# Antibody variants against D-alanine--poly(phosphoribitol) ligase subunit 2

The target is bacterial D-alanine--poly(phosphoribitol) ligase subunit 2.

Target sequence: MIDEKVLREKLRAYICKELIRDARYPLTDSEGVITGGLMDSFALAELAVYIEKEFGVYVPDADLTVGKMDTLDQMVARVMRE

Starting antibody Fv, numbered sequentially along each chain: VH: QVQLQESGPGLVKPSETLSLTCTVSGFSKGGNVWHWVRQAPGKGLEWLGVIFPGGYTKYNTPFTSRLTISVDTSKNQFSLKLSSVTAADTAVYYCARMLNSILIHWGQGTLVTVSS VL: EIVLTQSPDFQSVTPKEKVTITCRASQSVSGYLHWYQQKPDQSPKLLIKHASTLLSGIPSRFSGSGSGTDFTLTINSLEAEDAATYYCQQSYQFPTTFGQGTKLEIK

The two are predicted to dock like this:
Amino acid sequence: MIDEKVLREKLRAYICKELIRDARYPLTDSEGVITGGLMDSFALAELAVYIEKEFGVYVPDADLTVGKMDTLDQMVARVMRE
Amino acid sequence: QVQLQESGPGLVKPSETLSLTCTVSGFSKGGNVWHWVRQAPGKGLEWLGVIFPGGYTKYNTPFTSRLTISVDTSKNQFSLKLSSVTAADTAVYYCARMLNSILIHWGQGTLVTVSS
Amino acid sequence: EIVLTQSPDFQSVTPKEKVTITCRASQSVSGYLHWYQQKPDQSPKLLIKHASTLLSGIPSRFSGSGSGTDFTLTINSLEAEDAATYYCQQSYQFPTTFGQGTKLEIK
């Protein structure tokens, strides 16, 4: 249902613009956004709201962790699992 | 725990380049996002800029033409160069580490005076 | 850029009194507002992150509140060691900015 390429680019754009607060940041697929210091775990709640609103996928609190949601690759995989 | 220490000349002549080094010691898992902040005597804090892992930089608008922030990972150092200084650039300069979007670790600060 | 305006600029305070410092942002910074303490000849020290989260090792007499544009730092029972300048800082957008500072002195 969701095109993975479209999902990835929408997530990339949202994270850079709304969470890192720099739309020009060159975010890669595998760099840690939390472990890399780009945003903090405070922002994971905002990300979860965006994912549900934009893609209809509910991410439970147990999955909103650095270990599971630190890279764009991990985020895409979590959303595609549904 | 990460510790930061600024070093460099305390006196710089007008029109020259102010150059400072921040030496990083200690070890931490987490991002290496490095900032420079300054404080003119008797004044408040002014953010200068940041360097992210991989070398992406962002500078405060008044400094975009004069400021360069760089990292030397082989020496655990990052640096500031501010060109064409005037007396208005006299300040205590702080390096700081951002973790979780917050400036949590600060160096001791070094006073740089711009005077003839 | 987002301008942070603190009130008051200066306050002379008797020990054990309650002190309130405000920070008003020119536009919403959501919860991305942090408080620092700076003692004379020292670097800034983070006290409170995200408006209300007290850092480990900071005395419980310090607290913070607010969201959006209006924020407050409270010291419930001022101690002599709290004489310092206090700054708010927003990390909501670049450039990150600081308030002008509030200097507390002991009477």
């Amino acid at each position: 249902m969701i095109d993975e390429k479209v999902l990835r680019e929408k997530l990339r754009a949202y994270i850079c613009k709304e969470l890192i607060r720099d739309a020009r940041y060159p975010l890669t697929d595998s760099e840690g956004v939390i472990t890399g210091g780009l945003m903090d775990s405070f922002a994971l709640a905002e990300l979860a709201v965006y994912i549900e609103k934009e893609f209809g996928v509910y991410v439970p609190d147990a999955d909103l962790t650095v270990g599971k949601m630190d890279t764009l690759d991990q985020m895409v995989a979590r959303v595609m699992r549904e | 725990q990460v510790q930061l220490q600024e070093s460099g000349p305390g006196l710089v002549k007008p029109s020259e380049t102010l150059s400072l080094t921040c030496t990083v010691s200690g070890f931490s898992k987490g991002g290496n996002v490095w900032h420079w902040v300054r404080q003119a005597p008797g004044k408040g804090l002014e953010w200068l800029g940041v360097i992210f892992p991989g070398g992406y930089t962002k500078y405060n608008t008044p400094f975009t033409s004069r400021l360069t922030i760089s990292v030397d990972t082989s020496k655990n150092q990052f640096s500031l160069k501010l060109s064409s200084v005037t007396a208005a650039d006299t300040a205590v300069y702080y390096c700081a580490r951002m973790l979780n979007s917050i400036l949590i670790h600060w160096g001791q600060g070094t006073l740089v005076t711009v005077s003839s | 850029e987002i301008v942070l305006t603190q009130s008051p600029d200066f306050q002379s305070v008797t020990p054990k009194e309650k002190v309130t410092i405000t920070c008003r942002a020119s536009q919403s910074v959501s919860g991305y507002l942090h408080w620092y303490q700076q003692k004379p000849d020292q670097s800034p020290k983070l006290l409170i992150k995200h408006a209300s989260t007290l850092l480990s090792g900071i005395p419980s007499r310090f607290s913070g509140s607010g969201s959006g544009t209006d924020f407050t730092l409270t010291i419930n029972s001022l101690e002599a060691e709290d004489a310092a300048t206090y700054y708010c800082q927003q990390s909501y957008q670049f450039p990150t900015t600081f308030g002008q500072g509030t200097k507390l002195e002991i009477k």

All structures and binding effects described here are computed predictions, and none has been measured.

## Light-chain aromatics at target R21 and F42

Q: Light Y92, in CDR-L3, lies against target R21 and hydrogen-bonds to it through both backbone and side chain. What does light Y92F do?

A: The edit is predicted to be neutral, and the start remains the working design. F92 keeps the packing and the backbone bond, so the lost hydroxyl bond appears to contribute little.

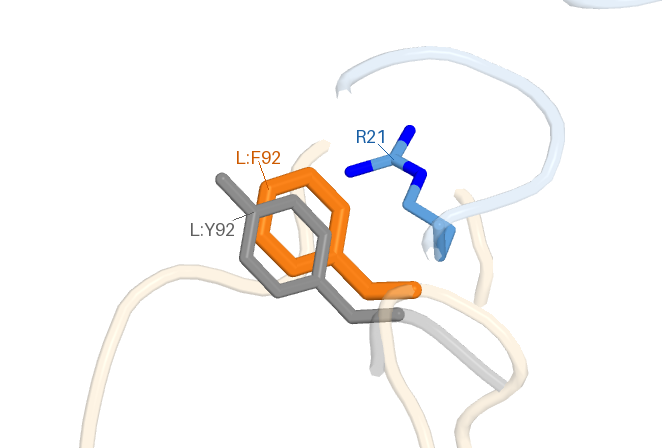
Light Y92F beside target R21, with the old side chain gray, the new one orange and target residues blue. Dashes in these pictures mark polar contacts in a single prediction; the discussion ignores those that don't recur across predictions.

Q: Light Y32, in CDR-L1, rests against target F42. How does light Y32Q fare?

A: Predicted affinity decreases sharply, and Y32 stays. The mutant cannot be placed reliably on the target, so its contacts are unknown. Glutamine probably cannot replace the broad ring surface that suits F42.

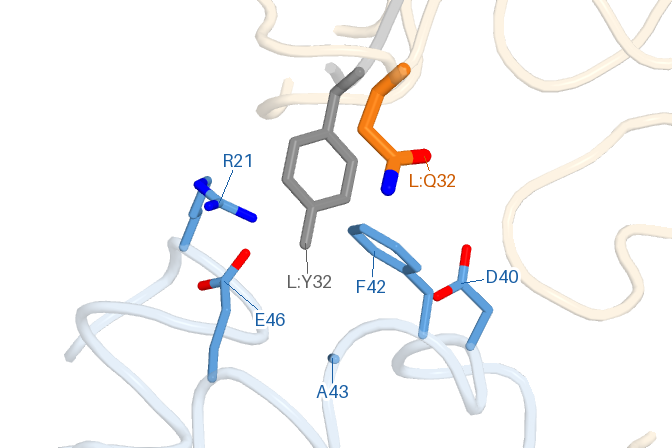
Light Y32Q with target R21, D40, F42, A43 and E46.

## Around target Y25 and L38

Q: Heavy V33, in CDR-H1, touches target G37, while heavy G54 in CDR-H2 and light G31 in CDR-L1 have no consistent partner. What follows from combining heavy V33I, heavy G54N and light G31L?

A: The combination is predicted to strengthen binding and becomes the working design. Heavy I33 reaches target L38, heavy N54 hydrogen-bonds to target Y25, and light L31 meets target F42. Each pairing makes chemical sense, but their individual contributions cannot be separated.

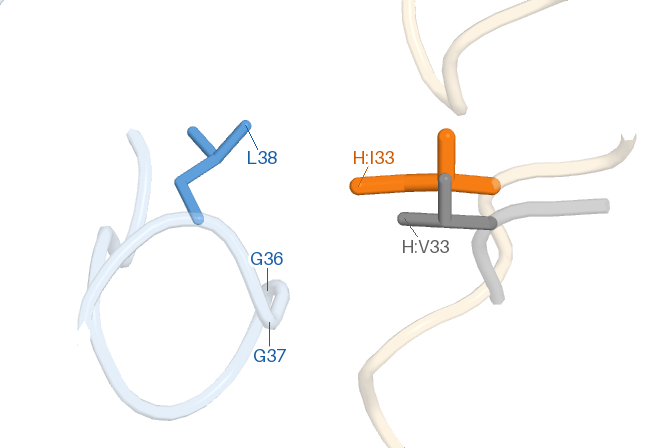
Heavy V33I with target G36, G37 and L38.

Q: Heavy F52, in CDR-H2, sits against target Y25 and L38. What happens when heavy F52Y adds a hydroxyl?

A: Predicted affinity increases, and Y52 is carried forward. The ring keeps the same partners, while light L31 and Y32 lose contact with target F42. These contacts do not explain the gain.

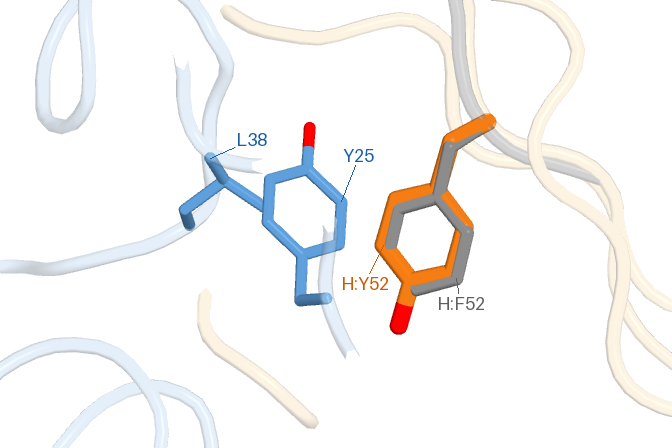
Heavy F52Y with target Y25 and L38.

Q: Heavy Y52 contacts target Y25 and L38. In CDR-H3, heavy L99 grazes target G37, and heavy S101 grazes G37 and L38. How do heavy Y52F, L99D and S101Y fare together?

A: This mutant is expected to be a much weaker binder and is set aside. F52 and D99 keep their predecessors' partners, while Y101 brushes target I20 and D22. Heavy N100 shifts from target D40 to L38, light L31 and Y32 regain target F42, and light Y32 leaves target R21. Undoing F52Y probably accounts for part of the loss. A negative charge near target D40, or a bulky ring in the loop, may add to it.

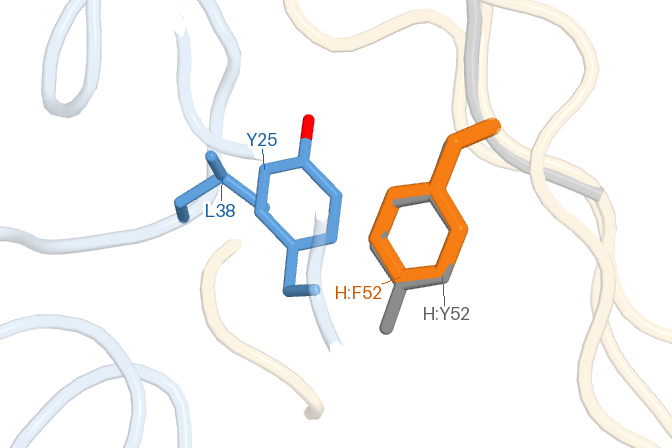
Heavy Y52F with target Y25 and L38.

## CDR-H1 and the target's T35–L38 loop

Q: The backbone of heavy G31 hydrogen-bonds to the backbone of target T35. What is the effect of heavy G31N?

A: It is predicted to be deleterious, so G31 stays. N31 leans on target G36, but the backbone bond disappears. Glycine may allow a close approach that a side chain disturbs.

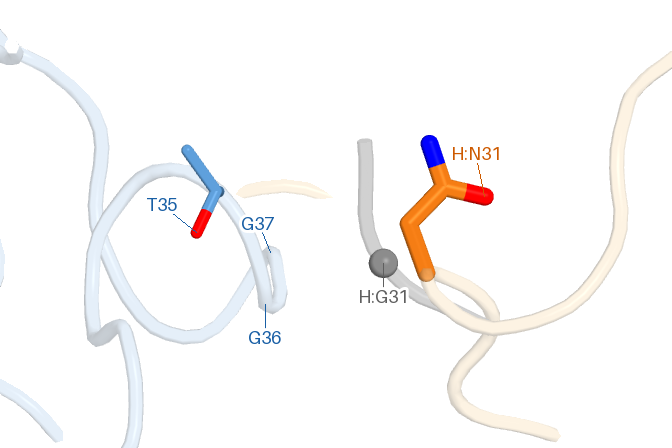
Heavy G31N with target T35, G36 and G37.

Q: Heavy I33 makes a nonpolar contact with target L38. How does heavy I33Q compare?

A: The edit is predicted to weaken binding and is dropped. Q33 exchanges that contact for a hydrogen bond to the target G37 backbone. Heavy N100 loses its own backbone bond to G37, and light Y32 leaves target R21. A hydrophobic side chain seems better suited here than an amide.

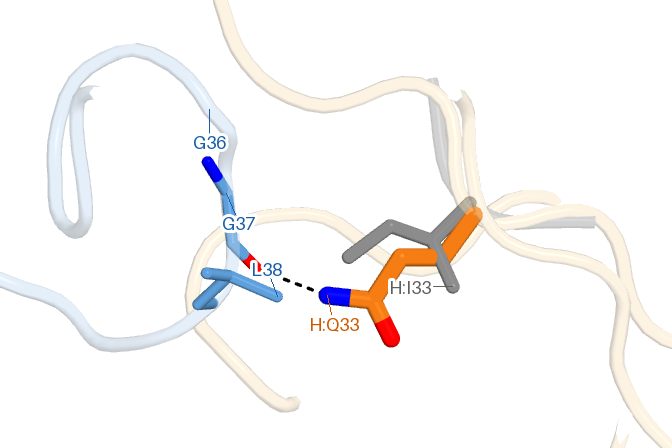
Heavy I33Q with target G36, G37 and L38.

## CDR-L3 at target R21

Q: Light Y92 lies along target R21 and hydrogen-bonds to it through the backbone. What does the larger ring of light Y92W do?

A: Predicted affinity is essentially unchanged, and the working design keeps Y92. W92 preserves both interactions, although heavy G31 loses its bond to target T35. With tyrosine, phenylalanine and tryptophan all tolerated, the kind of ring seems to matter little.

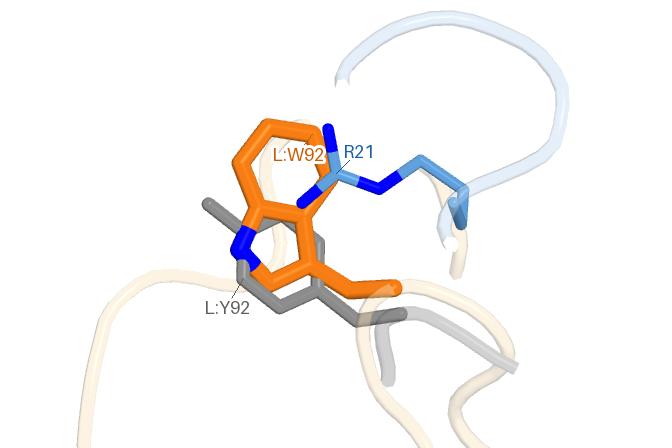
Light Y92W with target R21.

## The heavy-chain loops around target G37 and D40

Q: Heavy G31 and N100 form backbone bonds with target T35 and G37, respectively. N100 also touches target D40, and heavy S101 skims target G37 and L38. What comes of heavy G31H, N100M and S101Y together?

A: Predicted affinity decreases greatly, and none is kept. Both backbone bonds survive, H31 adds target G36, M100 spreads over target L38, M39, D40 and A43, and Y101 brushes target I20 and D22. Light L31 and Y32 regain target F42, and light K49 forms a salt bridge with D40. However, heavy N54 loses its bond to target Y25, and light F94 leaves target D22. The added bulk may shift the overall fit, so more contacts need not help.

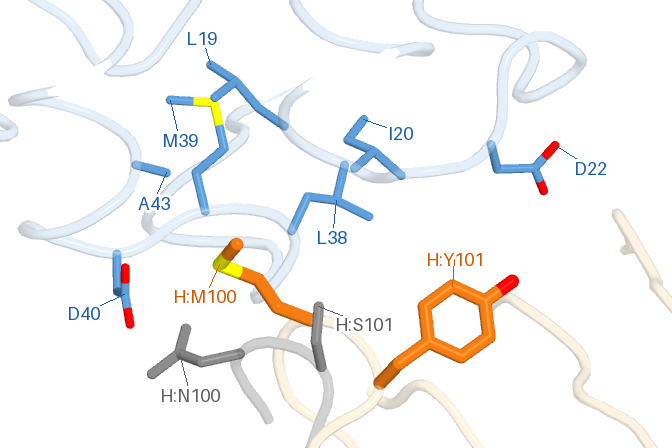
Heavy N100M and S101Y with target L19, I20, D22, L38, M39, D40 and A43.

Q: Heavy G30 just reaches target T35, heavy N100 engages target G37 and D40, and light Y92 lies along target R21. How does a mutant with heavy G30H, heavy N100S and light Y92E fare?

A: It is expected to be a far weaker binder, so the working design stands. H30 finds no steady partner, and S100 keeps D40 but loses the G37 bond. E92 retains its backbone bond to R21 and trades packing for a salt bridge. Charge pairing may not repay the lost ring contact and G37 bond, though no single edit can be blamed.

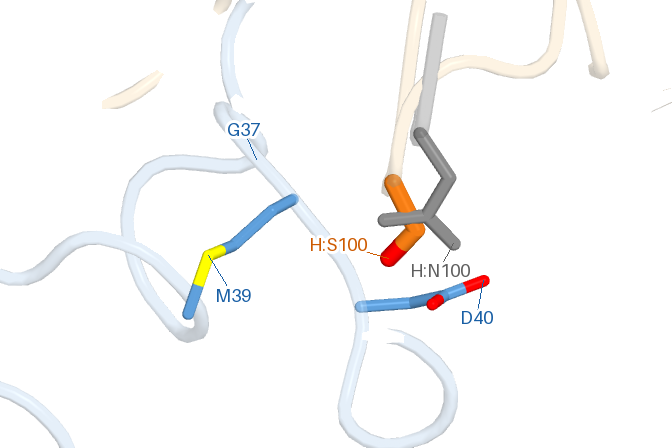
Heavy N100S with target G37, M39 and D40.

Q: Heavy G31 pairs backbone to backbone with target T35. What does heavy G31H do alone?

A: It is predicted to weaken binding, and glycine is retained. H31 lies against target T35, G36 and G37, now bonding to the T35 backbone through its side chain. Heavy Y56 gains target R24, but heavy N100 loses its G37 bond. As with asparagine, a side chain here may crowd the target loop.

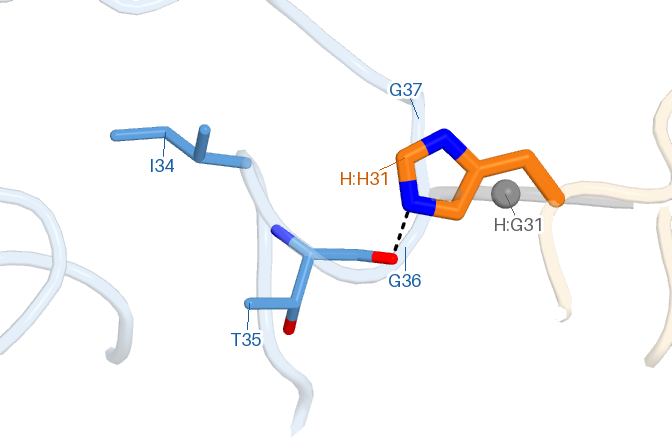
Heavy G31H with target I34, T35, G36 and G37.

Q: Heavy Y56, in CDR-H2, hydrogen-bonds to target D22 and covers D22, Y25 and P26. Heavy N100 contacts target G37 and D40, and heavy S101 skims target G37 and L38. What results from heavy Y56P, N100S and S101A?

A: The set is predicted to be strongly deleterious and is discarded. No dependable model of the complex emerges. Proline removes a well-connected ring and constrains the backbone, which is a plausible cause, but the CDR-H3 edits may also contribute.

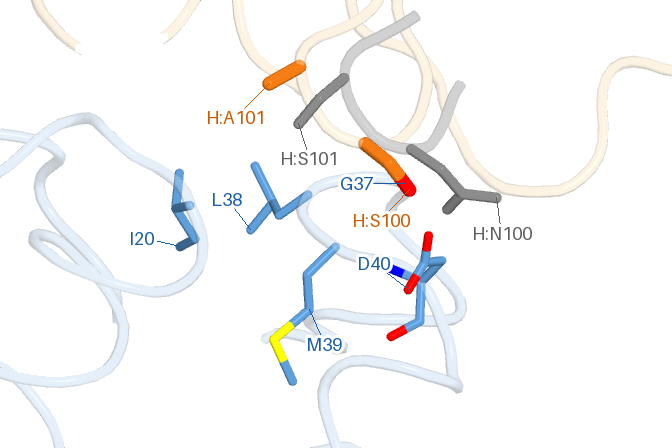
Heavy N100S and S101A with target I20, G37, L38, M39 and D40.

Q: Heavy M98, in CDR-H3, makes no consistent contact with the target. What is the effect of heavy M98G?

A: Predicted affinity increases greatly, and this mutant becomes the working design. G98 itself only grazes target G37, but heavy L99 now rests on target G37 and D40. Heavy N100 gives up D40 and gains a hydrogen bond to the target I20 backbone. Glycine probably gives the loop the room or flexibility to seat these neighbours better.

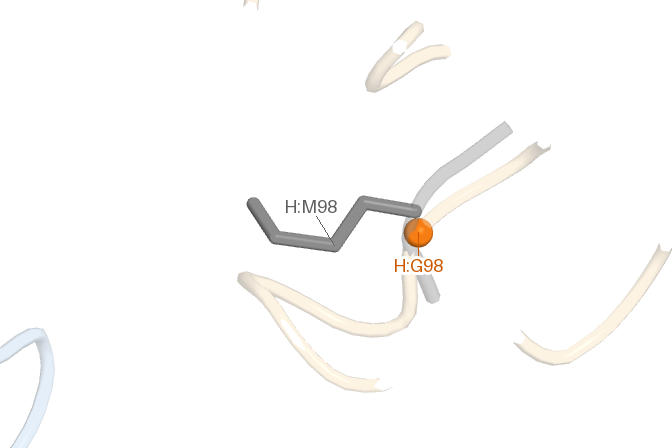
Heavy M98G, with no target residue near enough to be drawn.

Q: Heavy G30 now lightly touches target T35, G36 and G37. How does heavy G30H fare alone?

A: The edit is predicted to be neutral and is not adopted. H30 only brushes T35, suggesting a tolerant position at the rim. The earlier loss with G30H therefore more likely came from heavy N100S or light Y92E, although the working design has since changed.

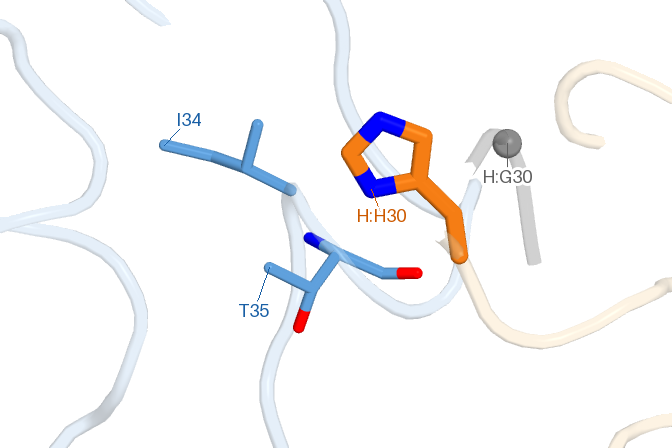
Heavy G30H with target I34 and T35.

## CDR-L3 at target D22

Q: Light F94 rests against target D22. What does light F94N do?

A: It is predicted to weaken binding severely, so F94 stays. N94 hydrogen-bonds to the target R21 backbone, light Y32 bonds to target E46, and heavy N100 meets target M39. Meanwhile, heavy K58 loses its packing against D22, heavy L99 leaves target D40, and heavy N100 loses its bond to target I20. The ring may brace the adjoining heavy-chain contacts in a way a small amide cannot.

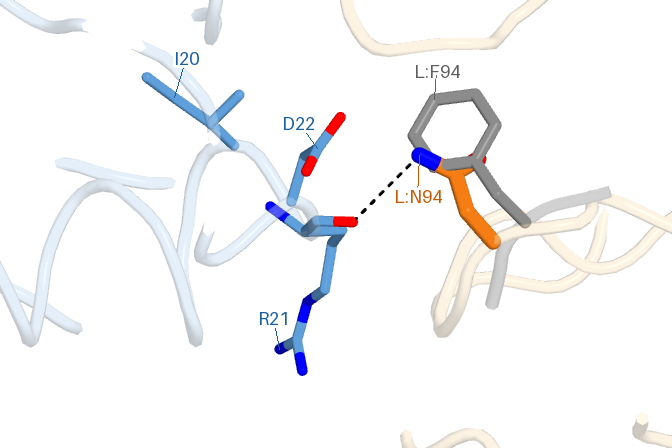
Light F94N with target I20, R21 and D22.

## The whole interface

The best design carries heavy V33I, F52Y, G54N and M98G with light G31L. It is expected to be a much stronger binder than the start, and its interface is modelled with confidence.

Final sequence: VH: QVQLQESGPGLVKPSETLSLTCTVSGFSKGGNIWHWVRQAPGKGLEWLGVIYPNGYTKYNTPFTSRLTISVDTSKNQFSLKLSSVTAADTAVYYCARGLNSILIHWGQGTLVTVSS VL: EIVLTQSPDFQSVTPKEKVTITCRASQSVSLYLHWYQQKPDQSPKLLIKHASTLLSGIPSRFSGSGSGTDFTLTINSLEAEDAATYYCQQSYQFPTTFGQGTKLEIK

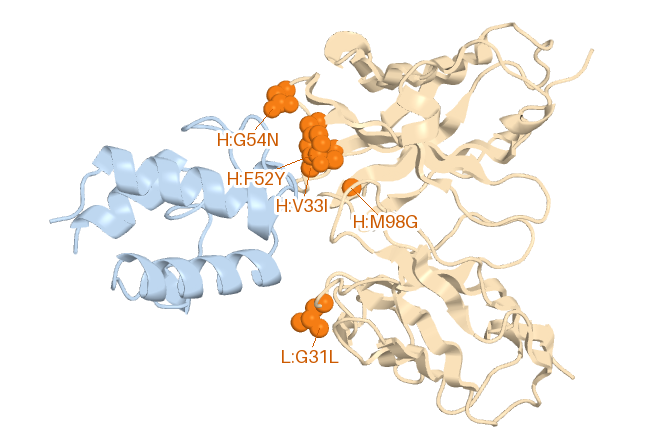
The final complex, with the target pale blue, the binder pale orange and side chains that differ from the start as orange spheres.

The predictions favor aromatic side chains at light 32, against target R21 and F42, and at light 94, against target D22. Light 92 accepts any of the rings tried beside R21. Light L31 and H50 also cover F42, while light K49 pairs with target D40. In CDR-H2, heavy Y52, N54 and Y56 gather around target Y25, and heavy Y56 and K58 give target D22 a hydrogen bond and a salt bridge.

Along the target's T35–D40 stretch, the models favor close backbone pairing: glycine at heavy 31, a hydrophobic residue at heavy 33, and glycine at heavy 98, which appears to position heavy L99 and N100. They disfavor polar amides at light 32, light 94 and heavy 33, and larger residues at heavy 31. Replacing heavy Y56, L99, N100 or S101 also looks risky, though that evidence comes only from combined edits.